Target, the death-on-curing protein of Allobranchiibius (possibly one domain of it): MNDDEPTEFLTLEDILAVGKAYLGRRPQVRDYGILEAAAGRPRAVVFGEPVYPDIHFKAGALLHSLVKGHALVDGNKRLGLGALRLFYALNGFTVIADDDQKFELVMDVAEGRLVAVEDIAARLEKFARHS

Starting binder, a nanobody of 124 residues: QVKLEESGGGLVQAGGSLRLSCAASERSLSILRMAWFRQAPGAEREFVAVIYRNVDKAYYADSVKGRFTISRDNAKVTVYLQMNNLKREDTAVYFCAVLVEVEYGRAVGLKIYWGQGTQVTVSS

This is the structural model for those sequences.
Amino acid sequence: MNDDEPTEFLTLEDILAVGKAYLGRRPQVRDYGILEAAAGRPRAVVFGEPVYPDIHFKAGALLHSLVKGHALVDGNKRLGLGALRLFYALNGFTVIADDDQKFELVMDVAEGRLVAVEDIAARLEKFARHS
Amino acid sequence: QVKLEESGGGLVQAGGSLRLSCAASERSLSILRMAWFRQAPGAEREFVAVIYRNVDKAYYADSVKGRFTISRDNAKVTVYLQMNNLKREDTAVYFCAVLVEVEYGRAVGLKIYWGQGTQVTVSS
């Protein structure tokens, strides 16, 4: 079944707000350009075709960029998880994974055990349910 | 650096079939997707089909849905286009394209590589 509704993407402001919420303080941003690139990656289009073809690919691209991009002085992993949850929520999905599963996912991405967006997306597909 | 070798083009009667192949020299896991585009004389290059590593993730232009099937062999890093029920409107040079994710410092960029093209001519 195709979902014909347009994807709701996070803005830089959304990412900063979620960072503040998850860190309990204003994020200390090392590089705003990396945050902007992370926000834009899920909506990338090449020759008229979306690069990340479904919601889980888009979520994986977002997570990878936030966790690996090191845009904040501290808290990049928590930012990545928070942004992931907000992204899914805006698009009608609920993250159903437990805390250990979420932690393992973020650590696998951070430490390079999970690199390709398609592999991240495959795991995310198990972690999220359409509401 | 990705080099692409296309084959399988030719002349075919309307209603007929052709199978295109494109082998990529690069065996890197950084290849995100492989695709076919086409360009008729005097027209802009247009999307035909794309496939990701998971073969269930394949997408088609409306004009070819139900007639064309894209597939890939991940071990050979080769993409195929099975073209059935060919029409005059399918006459074009067909290009293989590979999209690669490239890291620039802490950001990720995209790079597209193109093959040389293979001519498909559909006669009535």

Residues are numbered sequentially along each chain, not by an antibody scheme. The site centred on a target loop bearing Val46, Phe47, Pro50, Val51, Tyr52 and Pro53. Nearby helices supplied Ile34, Arg41 and Phe57, and an acidic patch lay around Glu118. All structures were computed, and every verdict on binding came from a prediction of interface quality, not an experiment. Each variant was built on and compared with the template, the best design up to that point. Mutations always refer to the binder.

The first variant changed arginine 33 to glycine, lysine 57 to phenylalanine and leucine 110 to valine. Arg33 had hydrogen-bonded to the backbone of target Pro50, Lys57 had paired with target Asp54, and Leu110 had rested on target Val51. The modelled interface deteriorated sharply. No reliable pose emerged, perhaps because two polar links and some hydrophobic bulk were removed together.

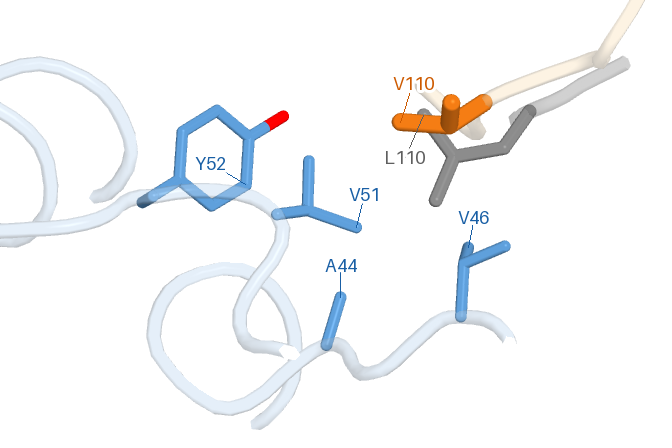
Leucine 110 to valine beside target Val46, Val51 and Tyr52, with the old side chain gray, the new one orange and target residues blue. Throughout, dashed lines are the polar contacts of just the one model drawn; the discussion ignores those that don't recur across predictions.

Next came arginine 33 to isoleucine, tyrosine 52 to arginine and arginine 53 to tryptophan. Binder Tyr52 had bonded to the backbone of target Pro50 and Val51 and lain against Pro53 and Phe57, while Arg53 had formed a salt bridge with target Asp119. A large deterioration of the modelled interface followed. The binder could not be placed with confidence, plausibly because isoleucine offers no side-chain hydrogen bond and arginine no ring.

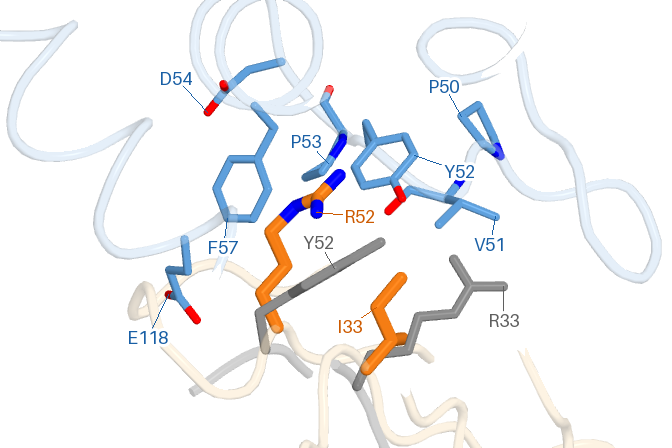
Tyrosine 52 to arginine and arginine 33 to isoleucine, laid onto the earlier pose near target Pro50, Val51 and Pro53.

Another variant combined asparagine 54 to phenylalanine, lysine 57 to arginine and leucine 99 to valine. The old residues had touched target Glu118, Asp54 and Phe57, and Val46 and Val51, respectively. The modelled interface held roughly level. In a shifted pose, Phe54 met target Phe57 and Glu118, Arg57 paired with target Asp3, and Val99 touched target Val46 and Phe47. Gains apparently offset losses, which included some of binder Tyr52's contacts.

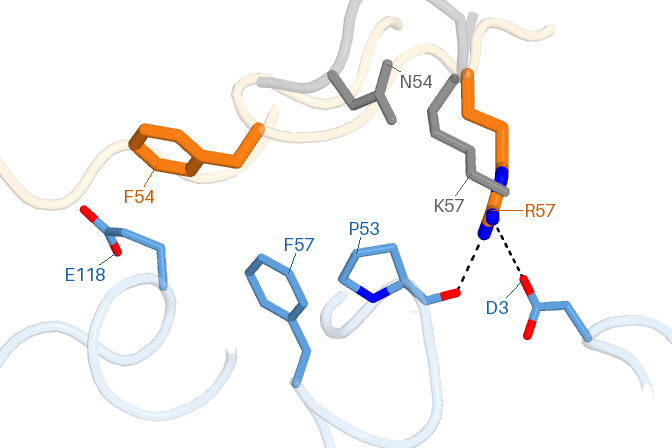
Lysine 57 to arginine and asparagine 54 to phenylalanine near target Asp3, Phe57 and Glu118, with the old binder laid onto the new pose.

Leucine 99 to aspartate, leucine 110 to arginine and isoleucine 112 to leucine altered three CDR3 residues that covered target Val46, Phe47 and Val51. The modelled interface deteriorated severely, leaving no dependable pose. Charged groups are costly to strip of water, and this nonpolar patch probably offered them little in return.

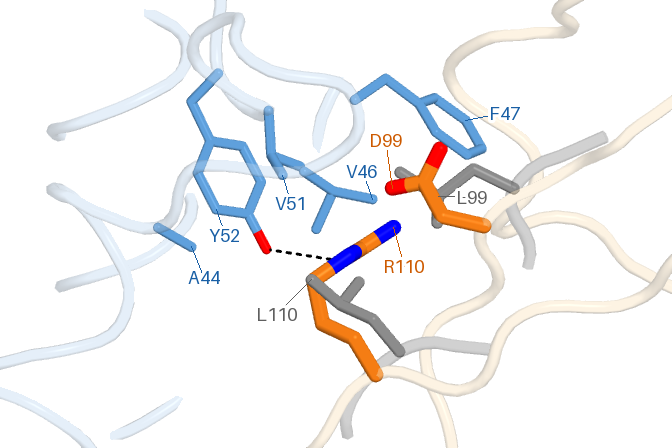
Leucine 110 to arginine and leucine 99 to aspartate by target Val46, Phe47 and Val51.

Leucine 32 to phenylalanine, arginine 33 to methionine and leucine 99 to methionine were then tried together. Leu32 had only grazed target Val51 and Tyr52, whereas Arg33 and Leu99 gripped the loop. The result was a steep deterioration of the modelled interface. Phe32 reached target Glu118 and Met99 kept target Val51, but Met33 merely brushed the loop. The missing hydrogen bond to target Pro50 may have contributed.

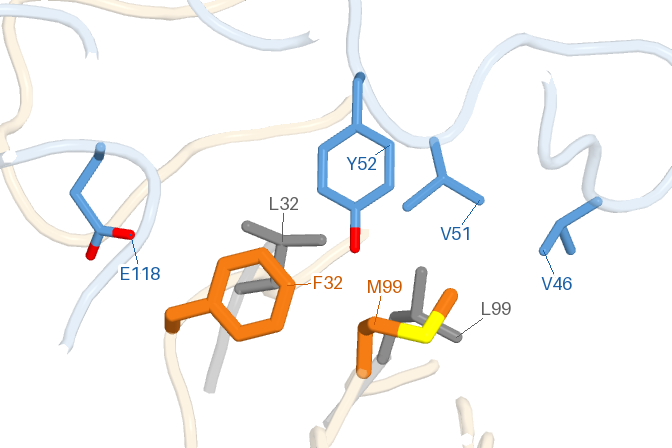
Leucine 32 to phenylalanine and leucine 99 to methionine among target Val46, Val51 and Glu118.

The next variant carried arginine 33 to glutamine, arginine 53 to tryptophan and lysine 111 to tyrosine. The arginines had engaged target Pro50 and the acidic patch, while Lys111 had no stable partner. The modelled interface deteriorated greatly. Without a credible pose the cause was unclear, though Trp53 again gave up a salt bridge.

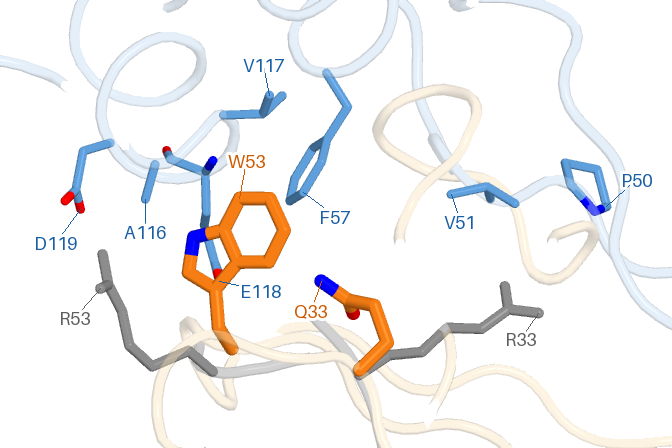
Arginine 53 to tryptophan and arginine 33 to glutamine, laid onto the earlier pose near target Pro50, Glu118 and Asp119.

Arginine 33 to glutamine was also combined with asparagine 54 to histidine and isoleucine 112 to valine, at positions touching target Pro50, Glu118 and Phe47, respectively. The modelled interface improved, and this variant became the template. The pose shifted, with Gln33 keeping the backbone bond and joining binder Ala35, Val50 and Val112 around target Phe47. His54 lay against target Phe57 and hydrogen-bonded to Glu118. A polar ring seemed well suited to that mixed surface, although no mutation could be credited alone.

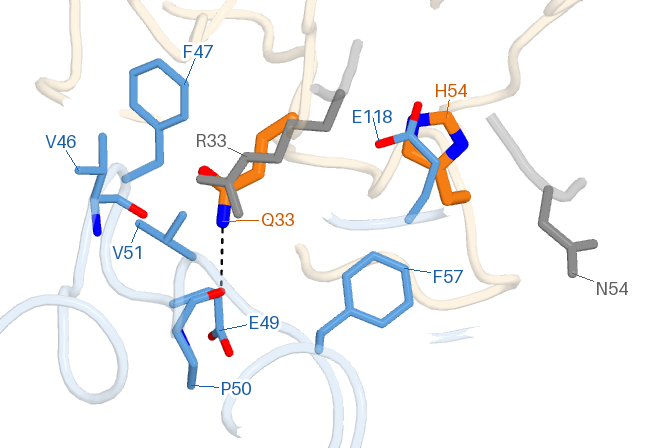
Arginine 33 to glutamine and asparagine 54 to histidine with target Phe47, Pro50, Phe57 and Glu118.

On this template, histidine 54 to tyrosine accompanied alanine 107 to phenylalanine and glycine 109 to valine. Only His54, at target Phe57 and Glu118, had made steady contact. The modelled interface was essentially unchanged, so the template stayed. Tyr54 reproduced the histidine's contacts, suggesting that either polar ring could serve. Phe107 reached target Ile34 and Ala37 without evident net benefit.

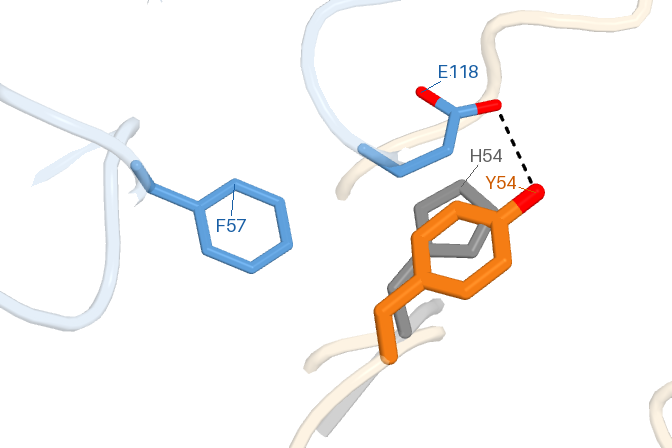
Histidine 54 to tyrosine beside target Phe57 and Glu118.

Alanine 35 to methionine, valine 108 to alanine and leucine 110 to tyrosine replaced residues resting on target Phe47, Arg41 and Val51, respectively. Here the modelled interface deteriorated heavily. Tyr110 added a hydrogen bond to target Tyr52, but Ala108 lost its contact. Met35 still touched target Phe47 while binder Gln33 and Val50 no longer did, which suggested crowding.

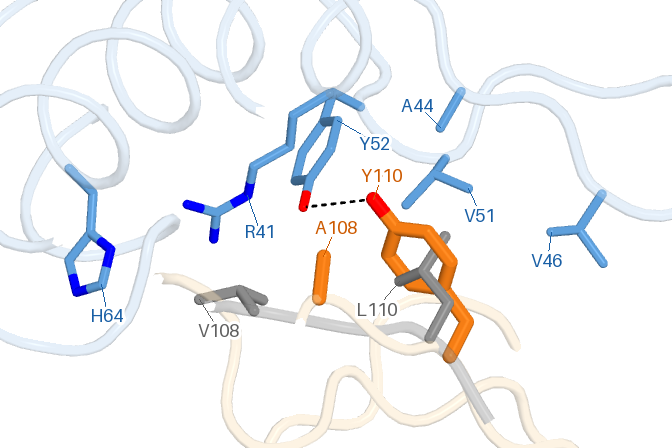
Leucine 110 to tyrosine and valine 108 to alanine near target Arg41, Val51 and Tyr52.

A further variant introduced serine 30 to arginine, leucine 99 to asparagine and alanine 107 to leucine. Leu99 had covered target Val46 and Val51, and the other two had lacked lasting contacts. An improvement in the modelled interface made this the new template. Binder Arg30 reached target Ala116, Leu107 met target Ile34, and Asn99 sat against target Val46 and Phe47. Gln33 gained a bond to the backbone of target Val46. A wider rim and a better-held loop may together have explained the gain.

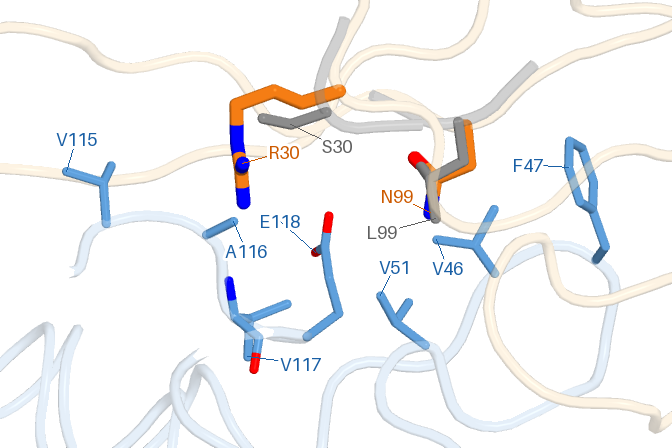
Leucine 99 to asparagine and serine 30 to arginine near target Val46, Phe47 and Ala116.

Lysine 57 to arginine, alanine 97 to isoleucine and asparagine 99 to glutamate followed. Lys57 had by now bonded to the backbone of target Pro53, and the other two had flanked target Phe47. The modelled interface deteriorated. The new residues kept those contacts, but Gln33 lost its hold on target Glu49 and Val51. Extra bulk and charge against the nonpolar patch were plausible causes.

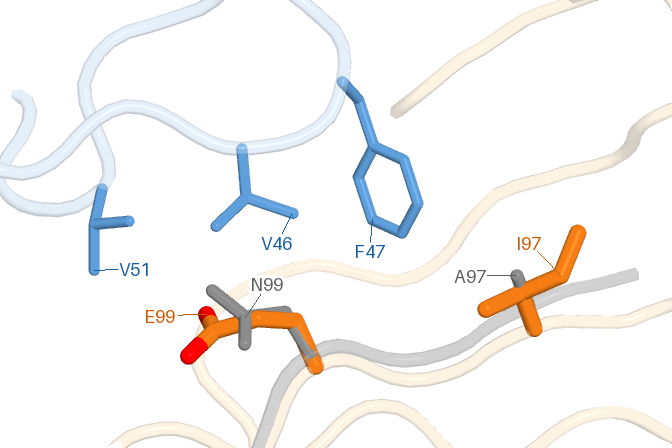
Asparagine 99 to glutamate and alanine 97 to isoleucine against target Val46, Phe47 and Val51.

Alanine 35 to methionine returned with valine 50 to tyrosine and leucine 107 to asparagine. Ala35 and Val50 had bordered target Phe47, and Leu107 had touched target Ile34. The modelled interface suffered a major deterioration. Tyr50 contacted target Glu49 instead, Asn107 scarcely reached the helix, and Gln33 again lost target Phe47. The space around that ring seemed too tight for large side chains.

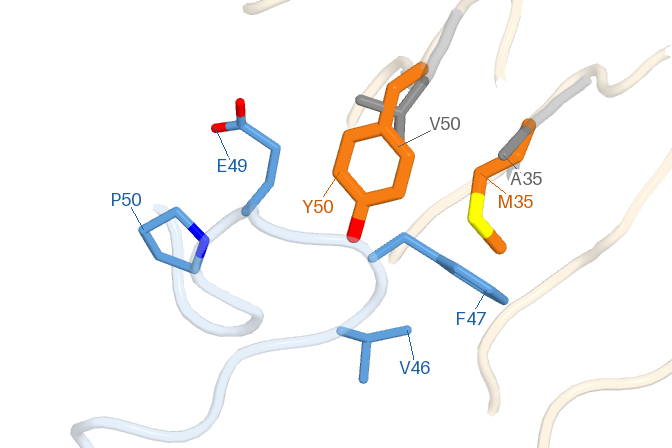
Valine 50 to tyrosine and alanine 35 to methionine around target Phe47 and Glu49.

Tyrosine 52 to tryptophan, arginine 106 to glutamine and leucine 107 to isoleucine changed residues lying on target Pro50 and Pro53, Gly69 and His70, and Ile34, respectively. The modelled interface neither improved nor deteriorated appreciably, and the template was kept. Trp52 bonded to the backbone of target Pro50 and Val51, Gln106 bonded to target Arg30 and Gly69, and Ile107 retained target Ile34. Like tyrosine, tryptophan combines a ring with a hydrogen-bond donor, which probably let it substitute.

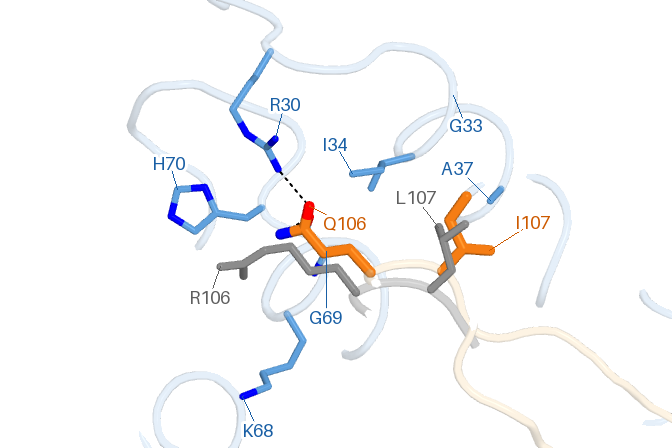
Arginine 106 to glutamine and leucine 107 to isoleucine near target Arg30, Ile34 and Gly69.

Alanine 35 to threonine, valine 50 to glycine and tyrosine 52 to valine altered the residues facing target Phe47, Pro50 and Pro53. The modelled interface deteriorated drastically. Thr35 still touched target Phe47, but Gly50 made no steady contact and Val52 kept only target Pro53. The loop had apparently lost both packing and a backbone anchor.

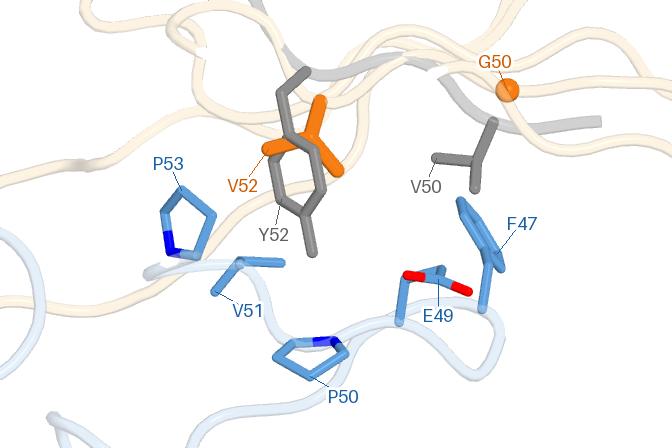
Tyrosine 52 to valine and valine 50 to glycine by target Phe47, Pro50 and Pro53.

Tyrosine 52 to phenylalanine was joined by asparagine 99 to glutamate and valine 108 to leucine, at positions contacting the target's loop and Arg41. The deterioration of the modelled interface was large. The binder adopted a different pose, with Phe52 on target Ala21, Tyr22 and Leu86, and Glu99 paired with target Arg85. The missing hydroxyl, the new charge or both may have disfavored the original site.

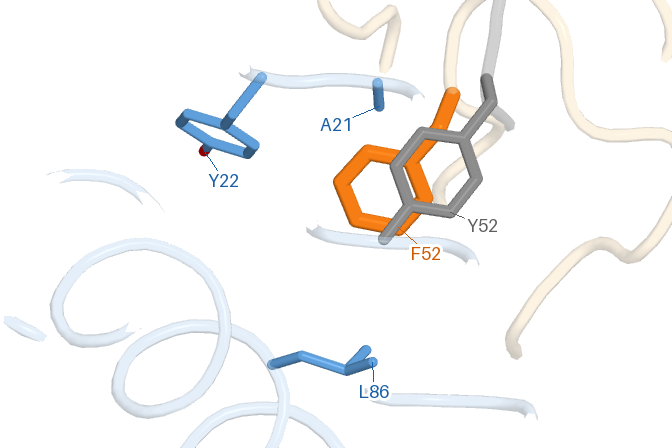
Tyrosine 52 to phenylalanine near target Ala21, Tyr22 and Leu86, with the old binder laid onto the new pose.

Another variant made the mutations leucine 32 to tyrosine, tyrosine 52 to aspartate and tyrosine 59 to methionine. These positions had covered the target loop from Glu49 to Pro53. The modelled interface deteriorated by a wide margin. Tyr32 and Met59 stayed on the loop, but Asp52 hardly reached it, and His54 lost target Glu118. Aspartate has neither a ring nor a donor for backbone carbonyls, a likely handicap here.

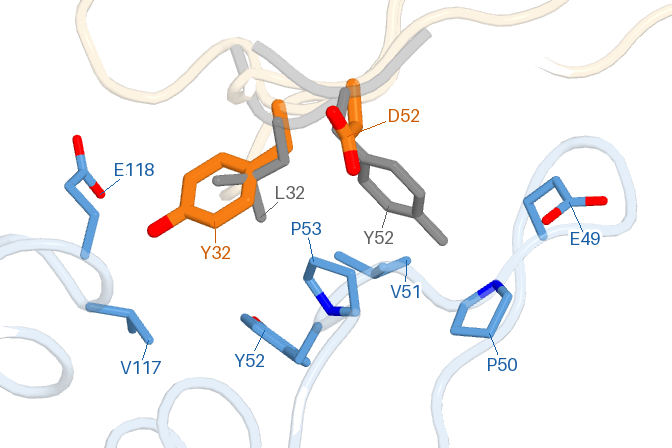
Leucine 32 to tyrosine and tyrosine 52 to aspartate near target Pro50, Val51 and Pro53.

The best design thus carried binder Arg30, Gln33, His54, Asn99, Leu107 and Val112. Its modelled interface was confidently predicted and greatly improved over the start.

Final sequence: QVKLEESGGGLVQAGGSLRLSCAASERSLRILQMAWFRQAPGAEREFVAVIYRHVDKAYYADSVKGRFTISRDNAKVTVYLQMNNLKREDTAVYFCAVNVEVEYGRLVGLKVYWGQGTQVTVSS

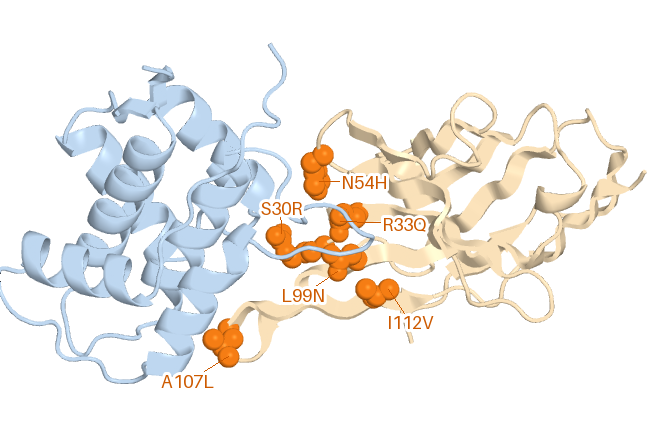
The final complex, with the target pale blue, the binder pale orange and the mutated side chains as orange spheres.

Because mutations came in groups, the lessons for single positions remained inferences. The predictions favored enclosing target Phe47 with binder Phe37 and compact residues at 35, 50, 97 and 112, with an uncharged residue at 99 and leucine at 110 beside target Val46 and Val51. They favored hydrogen bonds to the loop's backbone from glutamine at binder position 33 and an aromatic donor, tyrosine or tryptophan, at 52. Around the edge, they favored a polar ring at binder position 54 for target Phe57 and Glu118, and a hydrophobic residue at 107 for target Ile34, while the best design also kept Glu101 paired with target Arg41. They disfavored bulk at 35 or 50, charge at 99 or 110, tryptophan at 53, and side chains at 33 or 52 unable to donate a hydrogen bond.